# Mutating a nanobody against a RelE/StbE family toxin

The target is a bacterial RelE/StbE family addiction module toxin.

Target sequence: MKYRVDMNKEVRKFLHTHPEVSAKFISALEQIAQNPFDNALDIKKLQGQSHKYRLRIGKYRLLYEIIDEQILIYAYKAQSRGDVYK

Starting nanobody, numbered sequentially along the chain: QVQLVESGGGLVQAGGSLRLSCTASGYISSISIMAWYRQAPGKERELVAAIYLARYTDYADSVKGRFTISRDNTKNTVSLQMDSLKPEDTAVYYCNARGVPRGSLEVLEFWGQGTQVTVSS

Computed backbone of the complex, before any changes:
């Protein structure tokens, strides 16, 4: 473990408005920071983008990137998949 | 069973200060988010300040620069230092905690009973 965690304003707002998943995302970010590539989380690397990943918990997704030169896990987007055909 | 106990509310003159404290007690293995919300009569409960990962903070725009949230890393205790208080800060302030208890797949959310803050002009 050595990575730090940060997130932008959009992700922070999402966590406040989604109490049903917020603590799980925070716990997952700590796990990723400790073991970015050796954990049991539902993570996929985003196609065509370097160092960007998607974490999924239930119907929710958190997009983050690993910034190695800053030893940083940076969460930059959170969303629900519940808008299919809306 | 987890309980949140708030303290530090009261009556204060405009421009004054108060410090709220909240301790989570009971059986919980991990609290990853602690926050303060407030509710004035006739209004919806609103976020005042939150602390994530015991270090990352967020504040409502109306309190930035006047309020400071902090968390004791060795305890599940969160504090809200409230400076330069205004009559519009008058509300019941509630402590909130969210966590994933050890051995659980569910997020648990806990609320305190609330503490009254009254700011007179």
């Amino acid at each position: 473990m050595k990575y730090r965690v940060d997130m932008n304003k959009e992700v922070r707002k999402f966590l406040h408005t989604h109490p049903e998943v917020s603590a799980k995302f925070i716990s997952a970010l700590e796990q990723i920071a400790q073991n970015p590539f050796d954990n049991a989380l539902d993570i996929k690397k985003l196609q065509g983008q370097s160092h960007k990943y998607r974490l999924r918990i239930g119907k929710y997704r958190l997009l983050y990137e690993i910034i190695d030169e800053q030893i940083l896990i940076y969460a930059y987007k959170a969303q629900s998949r519940g808008d299919v055909y809306k | 069973q987890v309980q949140l106990v708030e303290s530090g509310g009261g009556l204060v003159q405009a421009g004054g200060s108060l410090r709220l404290s909240c301790t989570a007690s009971g059986y919980i293995s991990s609290i990853s988010i602690m926050a303060w919300y407030r509710q004035a009569p006739g209004k919806e409960r609103e976020l005042v300040a939150a602390i994530y990962l015991a270090r990352y903070t967020d504040y409502a725009d109306s309190v930035k620069g006047r309020f400071t949230i902090s968390r004791d890393n060795t305890k599940n205790t969160v504090s809200l230092q409230m400076d330069s208080l205004k009559p519009e800060d008058t509300a019941v302030y509630y402590c909130n905690a969210r966590g994933v208890p050890r051995g659980s797949l569910e997020v648990l959310e806990f609320w305190g009973q609330g503490t009254q803050v009254t700011v007179s002009s």

All structures and outcomes here are model predictions, and none is an experimental measurement.

## Trial 1: Tyr52Ser

Tyr52Ser reduces predicted target engagement relative to the parent, meaning the best design so far, which here is the starting nanobody. Binder Tyr52 sits in CDR2, where it hydrogen bonds to target His16 and rests against both His16 and Ile26, two helical residues. With serine, the model cannot place the binder with confidence. Serine keeps a hydroxyl but has neither the reach nor the broad face of the ring, so it probably cannot span that surface.

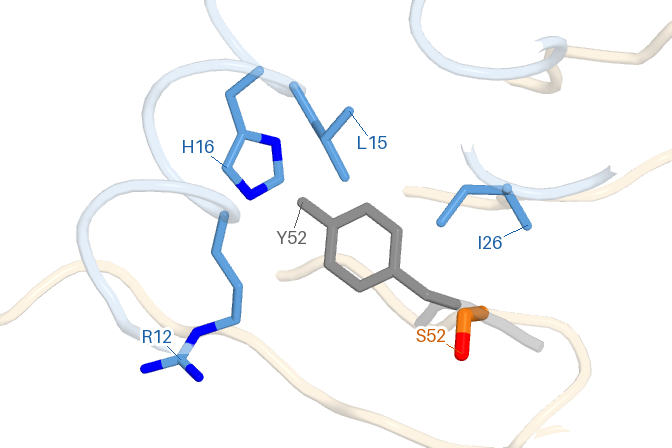
Tyr52Ser laid onto the parent's pose, with the old side chain in gray, the new one in orange, and target Arg12, Leu15, His16 and Ile26 in blue. Only one of the repeated predictions is pictured each time, with dashes for its possible hydrogen bonds; the text counts only contacts that most of the models share.

## Trial 2: Tyr56Phe

Tyr56Phe appears to have little effect on predicted binding. Binder Tyr56, also in CDR2, has no consistent contact with the target in the parent, while phenylalanine settles against Val5 and Met7 on a target strand. Those nonpolar side chains are reasonable partners for a ring without a hydroxyl, but the contact brings no clear advantage here, and the parent stays.

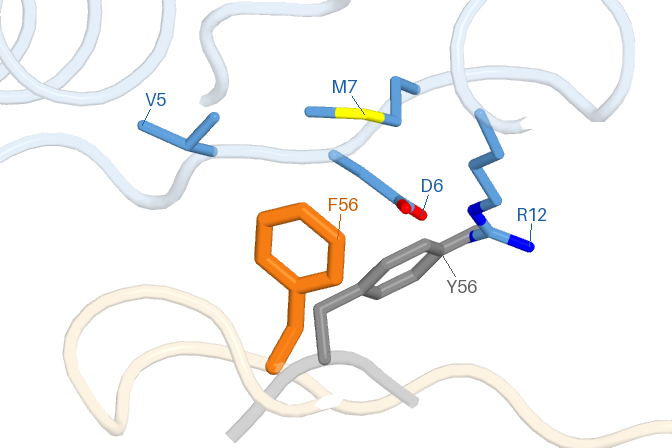
Tyr56Phe beside target Val5, Asp6, Met7 and Arg12.

## Trial 3: Tyr56Gly

Introducing Tyr56Gly into the binder decreases its predicted affinity. The variant has no reliable docking position, even though the tyrosine it replaces has no lasting target contact to lose. The contacts therefore don't explain the result. The ring may help shape CDR2, or glycine may leave the loop too flexible.

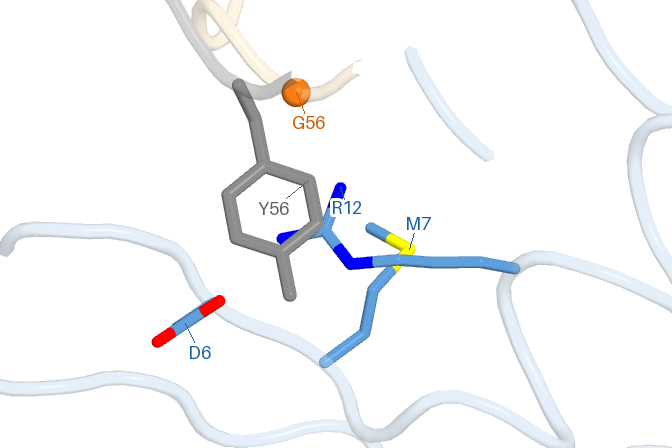
Tyr56Gly with target Asp6, Met7 and Arg12.

## Trial 4: Tyr52Thr

In the Tyr52Thr variant, the binder's modelled hold on the target is weaker. As with serine, the placement becomes uncertain. Threonine adds a methyl group but is still much too short to cover target His16 and Ile26 as tyrosine does. Both results suggest that a hydroxyl alone is not enough at position 52, so the tyrosine is kept.

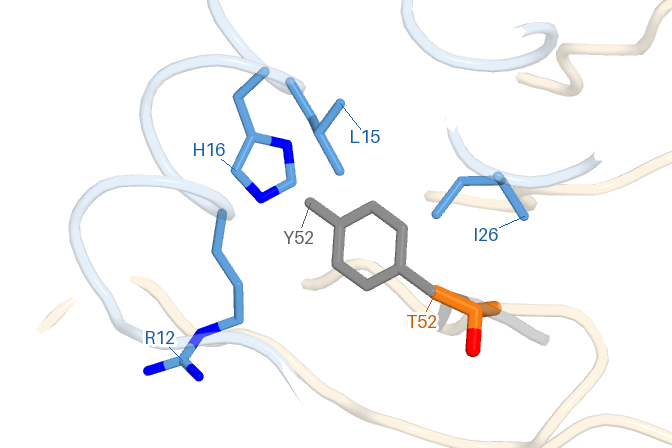
Tyr52Thr overlaid on the parent's pose, near target Arg12, Leu15, His16 and Ile26.

## Trial 5: Leu105Ser

The calculations indicate that Leu105Ser is roughly neutral toward complex formation. Binder Leu105, in CDR3, uses its backbone to hydrogen bond to target Lys24, whereas serine makes no persistent contact. Losing both the bond and a nonpolar side chain at no clear cost suggests that this position contributes little. The parent is unchanged.

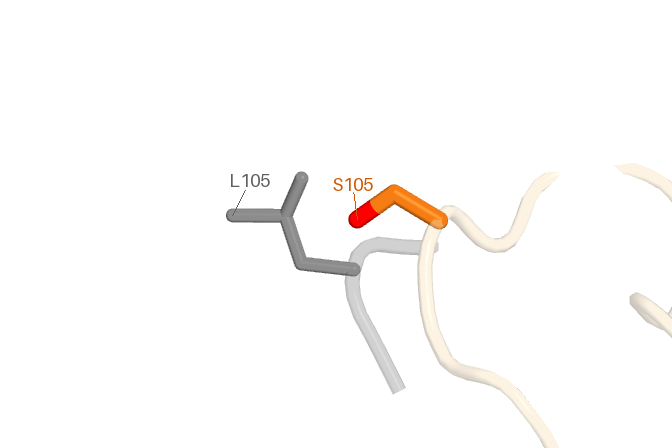
Leu105Ser with the parent laid onto the variant's pose, and no target residue near enough to draw.

## Trial 6: Val100Ile

With Val100Ile, predicted target engagement is comparable to the parent's. Binder Val100, in CDR3, lies against Ala23 and Lys24 on a target helix. Isoleucine is larger by one carbon, yet it keeps no regular contact with the target. The valine's packing seems to matter little in this pose, and the mutation is not carried forward.

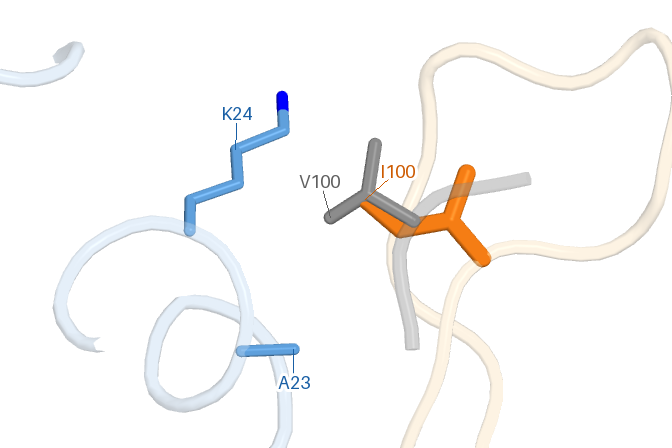
Val100Ile next to target Ala23 and Lys24.

## Trial 7: Tyr56Pro

Tyr56Pro appears to impair predicted binding. The model again finds no convincing arrangement of the complex. Proline restricts the backbone where glycine frees it, so extra flexibility cannot account for both results. What they share is the loss of the aromatic ring, which phenylalanine retains.

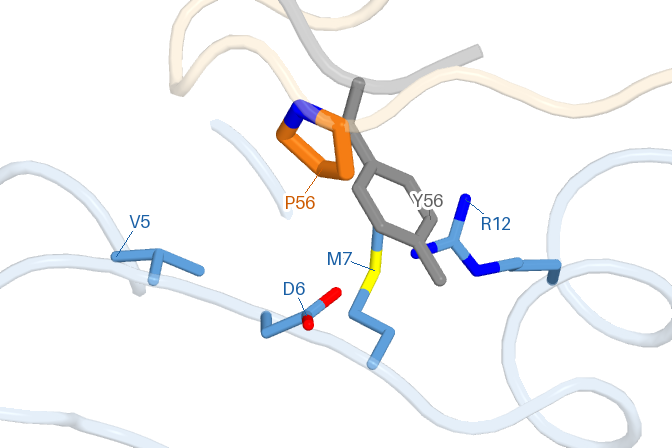
Tyr56Pro with target Val5, Asp6, Met7 and Arg12.

## Trial 8: Leu105Met

Introducing Leu105Met leaves the binder's predicted affinity about the same. Methionine preserves the backbone hydrogen bond to target Lys24, which needs no particular side chain. Elsewhere, binder Asp61 gains a salt bridge to target Lys9, without a clear benefit. Leucine, serine and methionine all fare similarly at 105, and leucine stays.

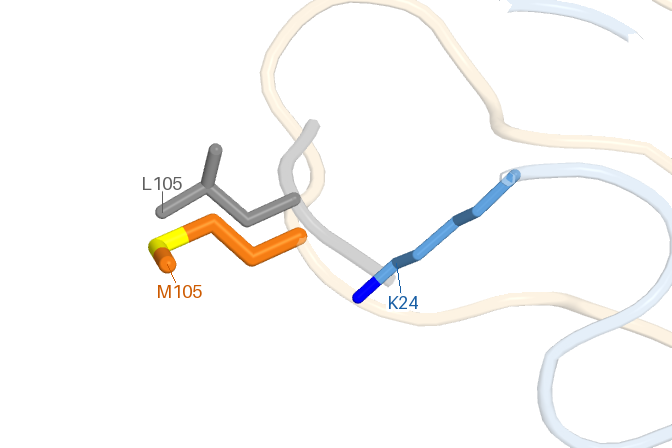
Leu105Met alongside target Lys24.

## Trial 9: Tyr56Ser

In the Tyr56Ser variant, the binder's computed grip on the target is weaker. Serine is less unusual for a backbone than glycine or proline, and it has a hydroxyl, but the binder's position is still unresolved. The simplest inference is that position 56 needs bulk, probably a ring, even where it shows no stable target contact.

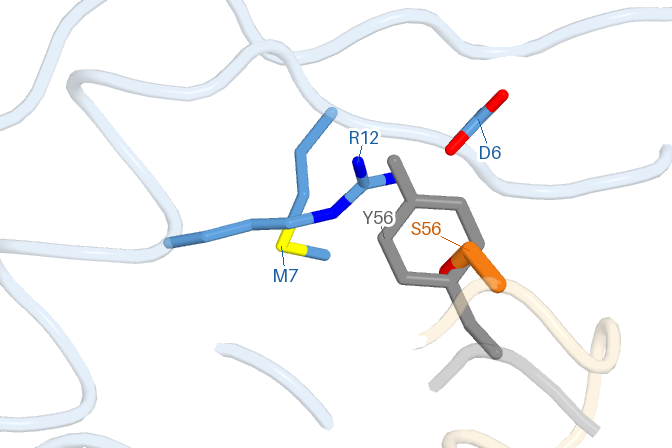
Tyr56Ser near target Asp6, Met7 and Arg12.

## Trial 10: Arg98Gln

The calculations indicate that Arg98Gln favors complex formation, and this variant becomes the parent. Binder Arg98, in CDR3, looks well connected: it hydrogen bonds to target Ser22 and the backbone of Leu15, and leans on Pro19 in a loop. Glutamine only grazes target Ala23.

The binder also shifts on the target. Binder Ser32 now meets target Ser27, Leu53 reaches target Leu29, and Arg55 forms a salt bridge with target Asp6. In exchange, binder Ile33, Leu47 and Val100 lose touch with target Ser22, His16 and Ala23, respectively.

Glutamine's own contact is too slight to explain the gain. Perhaps the long, charged arginine holds the binder in a less favorable position, and a shorter, neutral side chain lets it resettle. A residue can make hydrogen bonds and still be worth replacing.

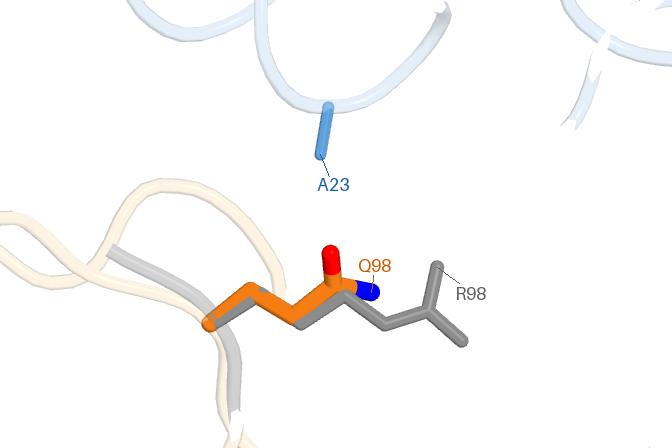
Arg98Gln near target Ala23, with the earlier binder laid onto the variant's pose.

## Trial 11: Tyr56Phe

On the Gln98 parent, Tyr56Phe gives predicted target engagement comparable to that with tyrosine. In the shifted pose, binder Tyr56 hydrogen bonds to target Asp6 and the backbone of Met7, and lies against Met7 and Arg12. Phenylalanine gives up those bonds but sits against Asp6, Met7 and Arg12. Binder Asp58 also loses its hydrogen bond and packing with target His16. The ring's fit may offset these losses, but there is no net gain, so tyrosine remains.

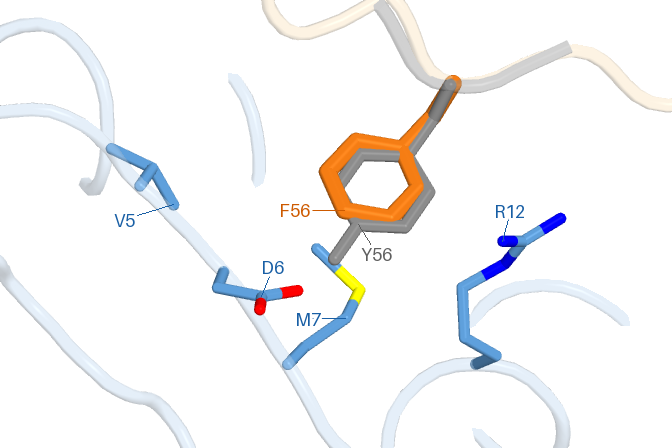
Tyr56Phe in the Gln98 binder, with target Val5, Asp6, Met7 and Arg12.

## Trial 12: Asp58Ser

Asp58Ser appears to improve predicted binding, and it joins Gln98 in the new parent. Binder Asp58, in CDR2, forms a salt bridge with target Arg12 and both touches and hydrogen bonds to His16. Serine gives up the salt bridge but keeps the His16 interactions.

Around it, binder Leu47 in the framework returns to target His16, now with a backbone hydrogen bond too, and binder Ile33 regains target Ser22. The contacts that binder Ser32, Leu53 and Arg55 picked up in trial 10 disappear. A small, neutral hydroxyl side chain probably lets the binder fit more closely around His16. Exposed salt bridges often contribute little, because both charges are already well solvated by water.

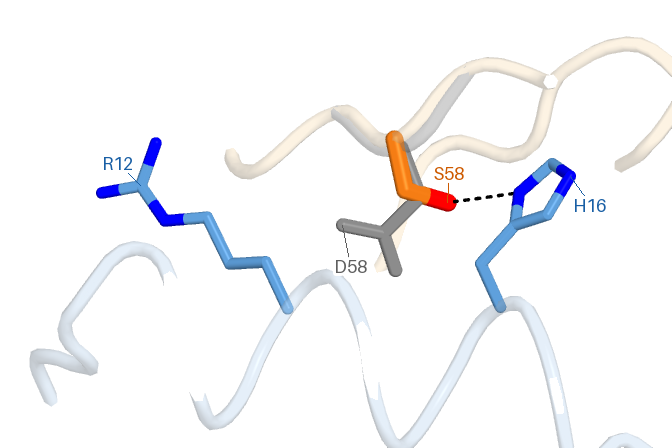
Asp58Ser beside target Arg12 and His16, with the earlier binder laid onto the variant's pose.

## Trial 13: Tyr56Phe

Introducing Tyr56Phe into the Gln98, Ser58 parent increases its predicted affinity, and the mutation is carried forward. Here binder Tyr56 hydrogen bonds to the backbone of target Val5 and nestles against Asp6, Met7 and Arg12. Phenylalanine keeps that packing, while neighboring binder Arg55 takes over the hydrogen bond to the Val5 backbone.

The ring thus stays in place and the target strand still has a polar partner, which may be why dropping the hydroxyl pays off. The only sequence difference from trial 11 is Ser58, so a neutral mutation can be worth retesting after a nearby residue changes.

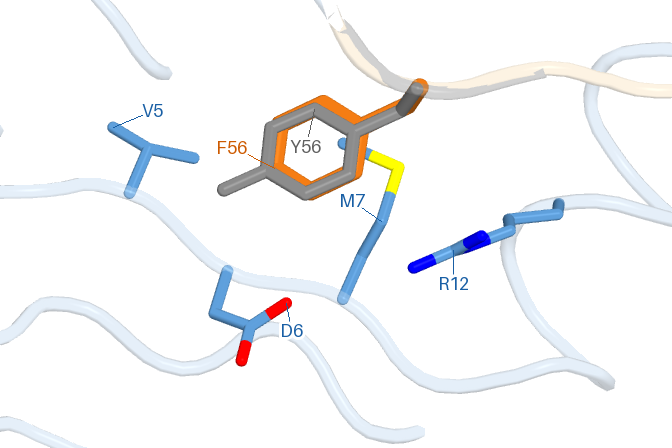
Tyr56Phe in the Gln98, Ser58 binder, with target Val5, Asp6, Met7 and Arg12.

## Trial 14: Val100Ile

In the Val100Ile variant, the binder's predicted hold on the target is essentially unchanged. Binder Val100 now rests on target Ser27, and isoleucine extends that contact to Lys24. These are polar helical residues, so the extra carbon probably buries little useful nonpolar surface. As in trial 6, valine stays.

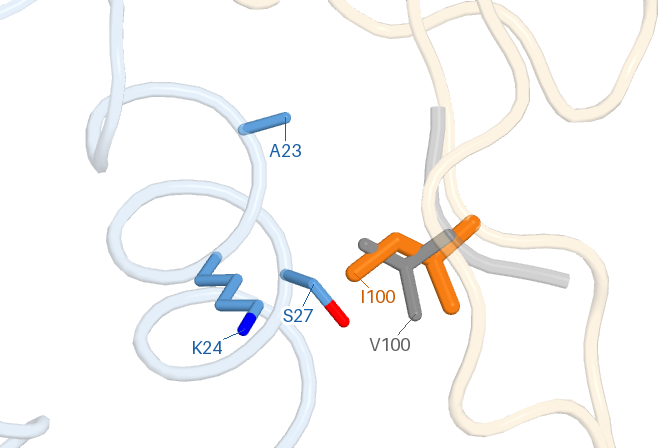
Val100Ile with target Ala23, Lys24 and Ser27.

## Trial 15: Tyr59His

The calculations indicate that Tyr59His is about neutral toward complex formation. Binder Tyr59, in CDR2, only brushes target His16, and histidine does the same. Although it is next in sequence to Ser58, this side chain seems peripheral to the interface. The parent is retained.

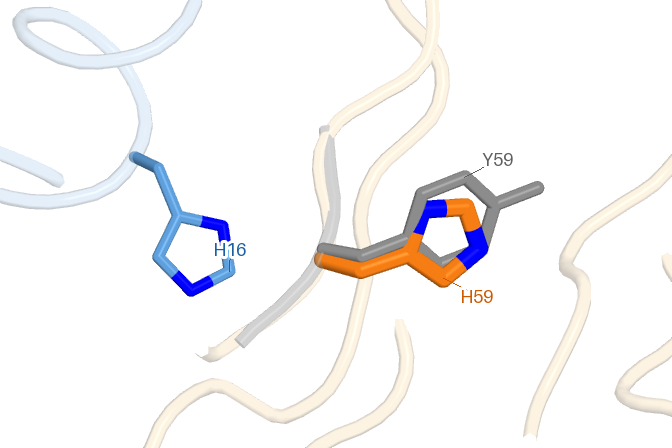
Tyr59His near target His16.

## Trial 16: Ile33Tyr

Ile33Tyr sharply reduces predicted target engagement relative to the parent. Binder Ile33, in CDR1, fits against Ser22, Ala23 and Ile26 on a target helix. Tyrosine keeps only Ile26, and the binder moves. Binder Leu53 picks up target Leu29, but Leu47 loses its packing and hydrogen bond with target His16, and Tyr52 loses its bond to the His16 backbone.

The likely cause is that the ring is too large for a spot that suits a compact aliphatic side chain, so it displaces the binder and disrupts the contacts around His16. Isoleucine is kept.

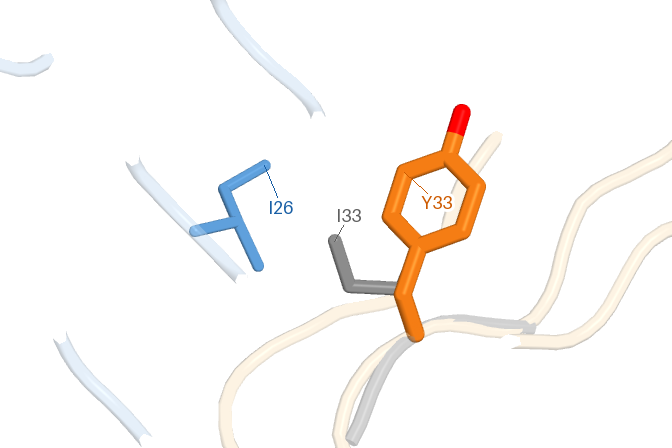
Ile33Tyr beside target Ile26, with the parent laid onto the variant's pose.

## The resulting design

The best design overall comes from trial 13 and carries Tyr56Phe, Asp58Ser and Arg98Gln. It is predicted to bind far better than the starting nanobody, with a confidently modelled interface.

Final sequence: QVQLVESGGGLVQAGGSLRLSCTASGYISSISIMAWYRQAPGKERELVAAIYLARFTSYADSVKGRFTISRDNTKNTVSLQMDSLKPEDTAVYYCNAQGVPRGSLEVLEFWGQGTQVTVSS

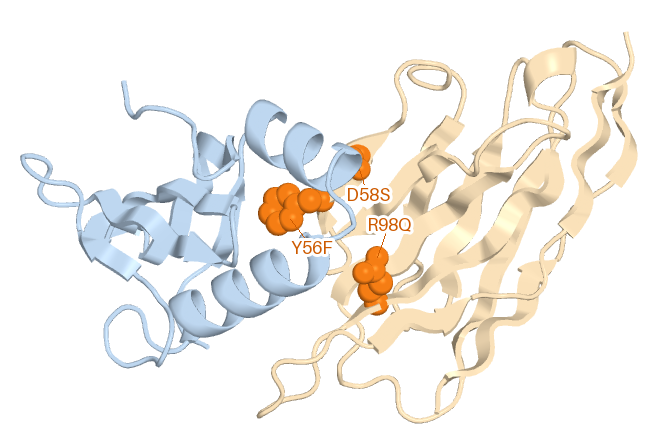
The whole final complex, with the target in pale blue, the binder in pale orange and the side chains that differ from the start as orange spheres.

## What this target wants from a binder

The predictions favor a binder that surrounds target His16 while covering the helix face at Ser22, Ala23 and Ile26. At His16, that means a small, neutral hydrogen-bonding side chain such as Ser58, helped by backbone hydrogen bonds from framework Leu47 and Ala60. Binder Tyr52 bonds to the His16 backbone and lies across target Leu15 and Ile26. Compact Ile33 suits the helix face, with binder Leu53 alongside at target Ile26 and Glu30.

By the target strand, the predictions favor an aromatic ring at binder position 56, against Asp6, Met7 and Arg12. Phenylalanine is preferred once Ser58 is present, with binder Arg55 bonding to the target Val5 backbone. In CDR3, glutamine at 98 does better than arginine, while positions 100 and 105 tolerate the mutations tried without gaining from them, as does 59 in CDR2.

The models argue against serine or threonine at 52, against glycine, proline or serine at 56, and especially against tyrosine at 33. They also caution against keeping a charged residue just for its salt bridge or hydrogen bonds, since neutral replacements at both 58 and 98 improve predicted binding.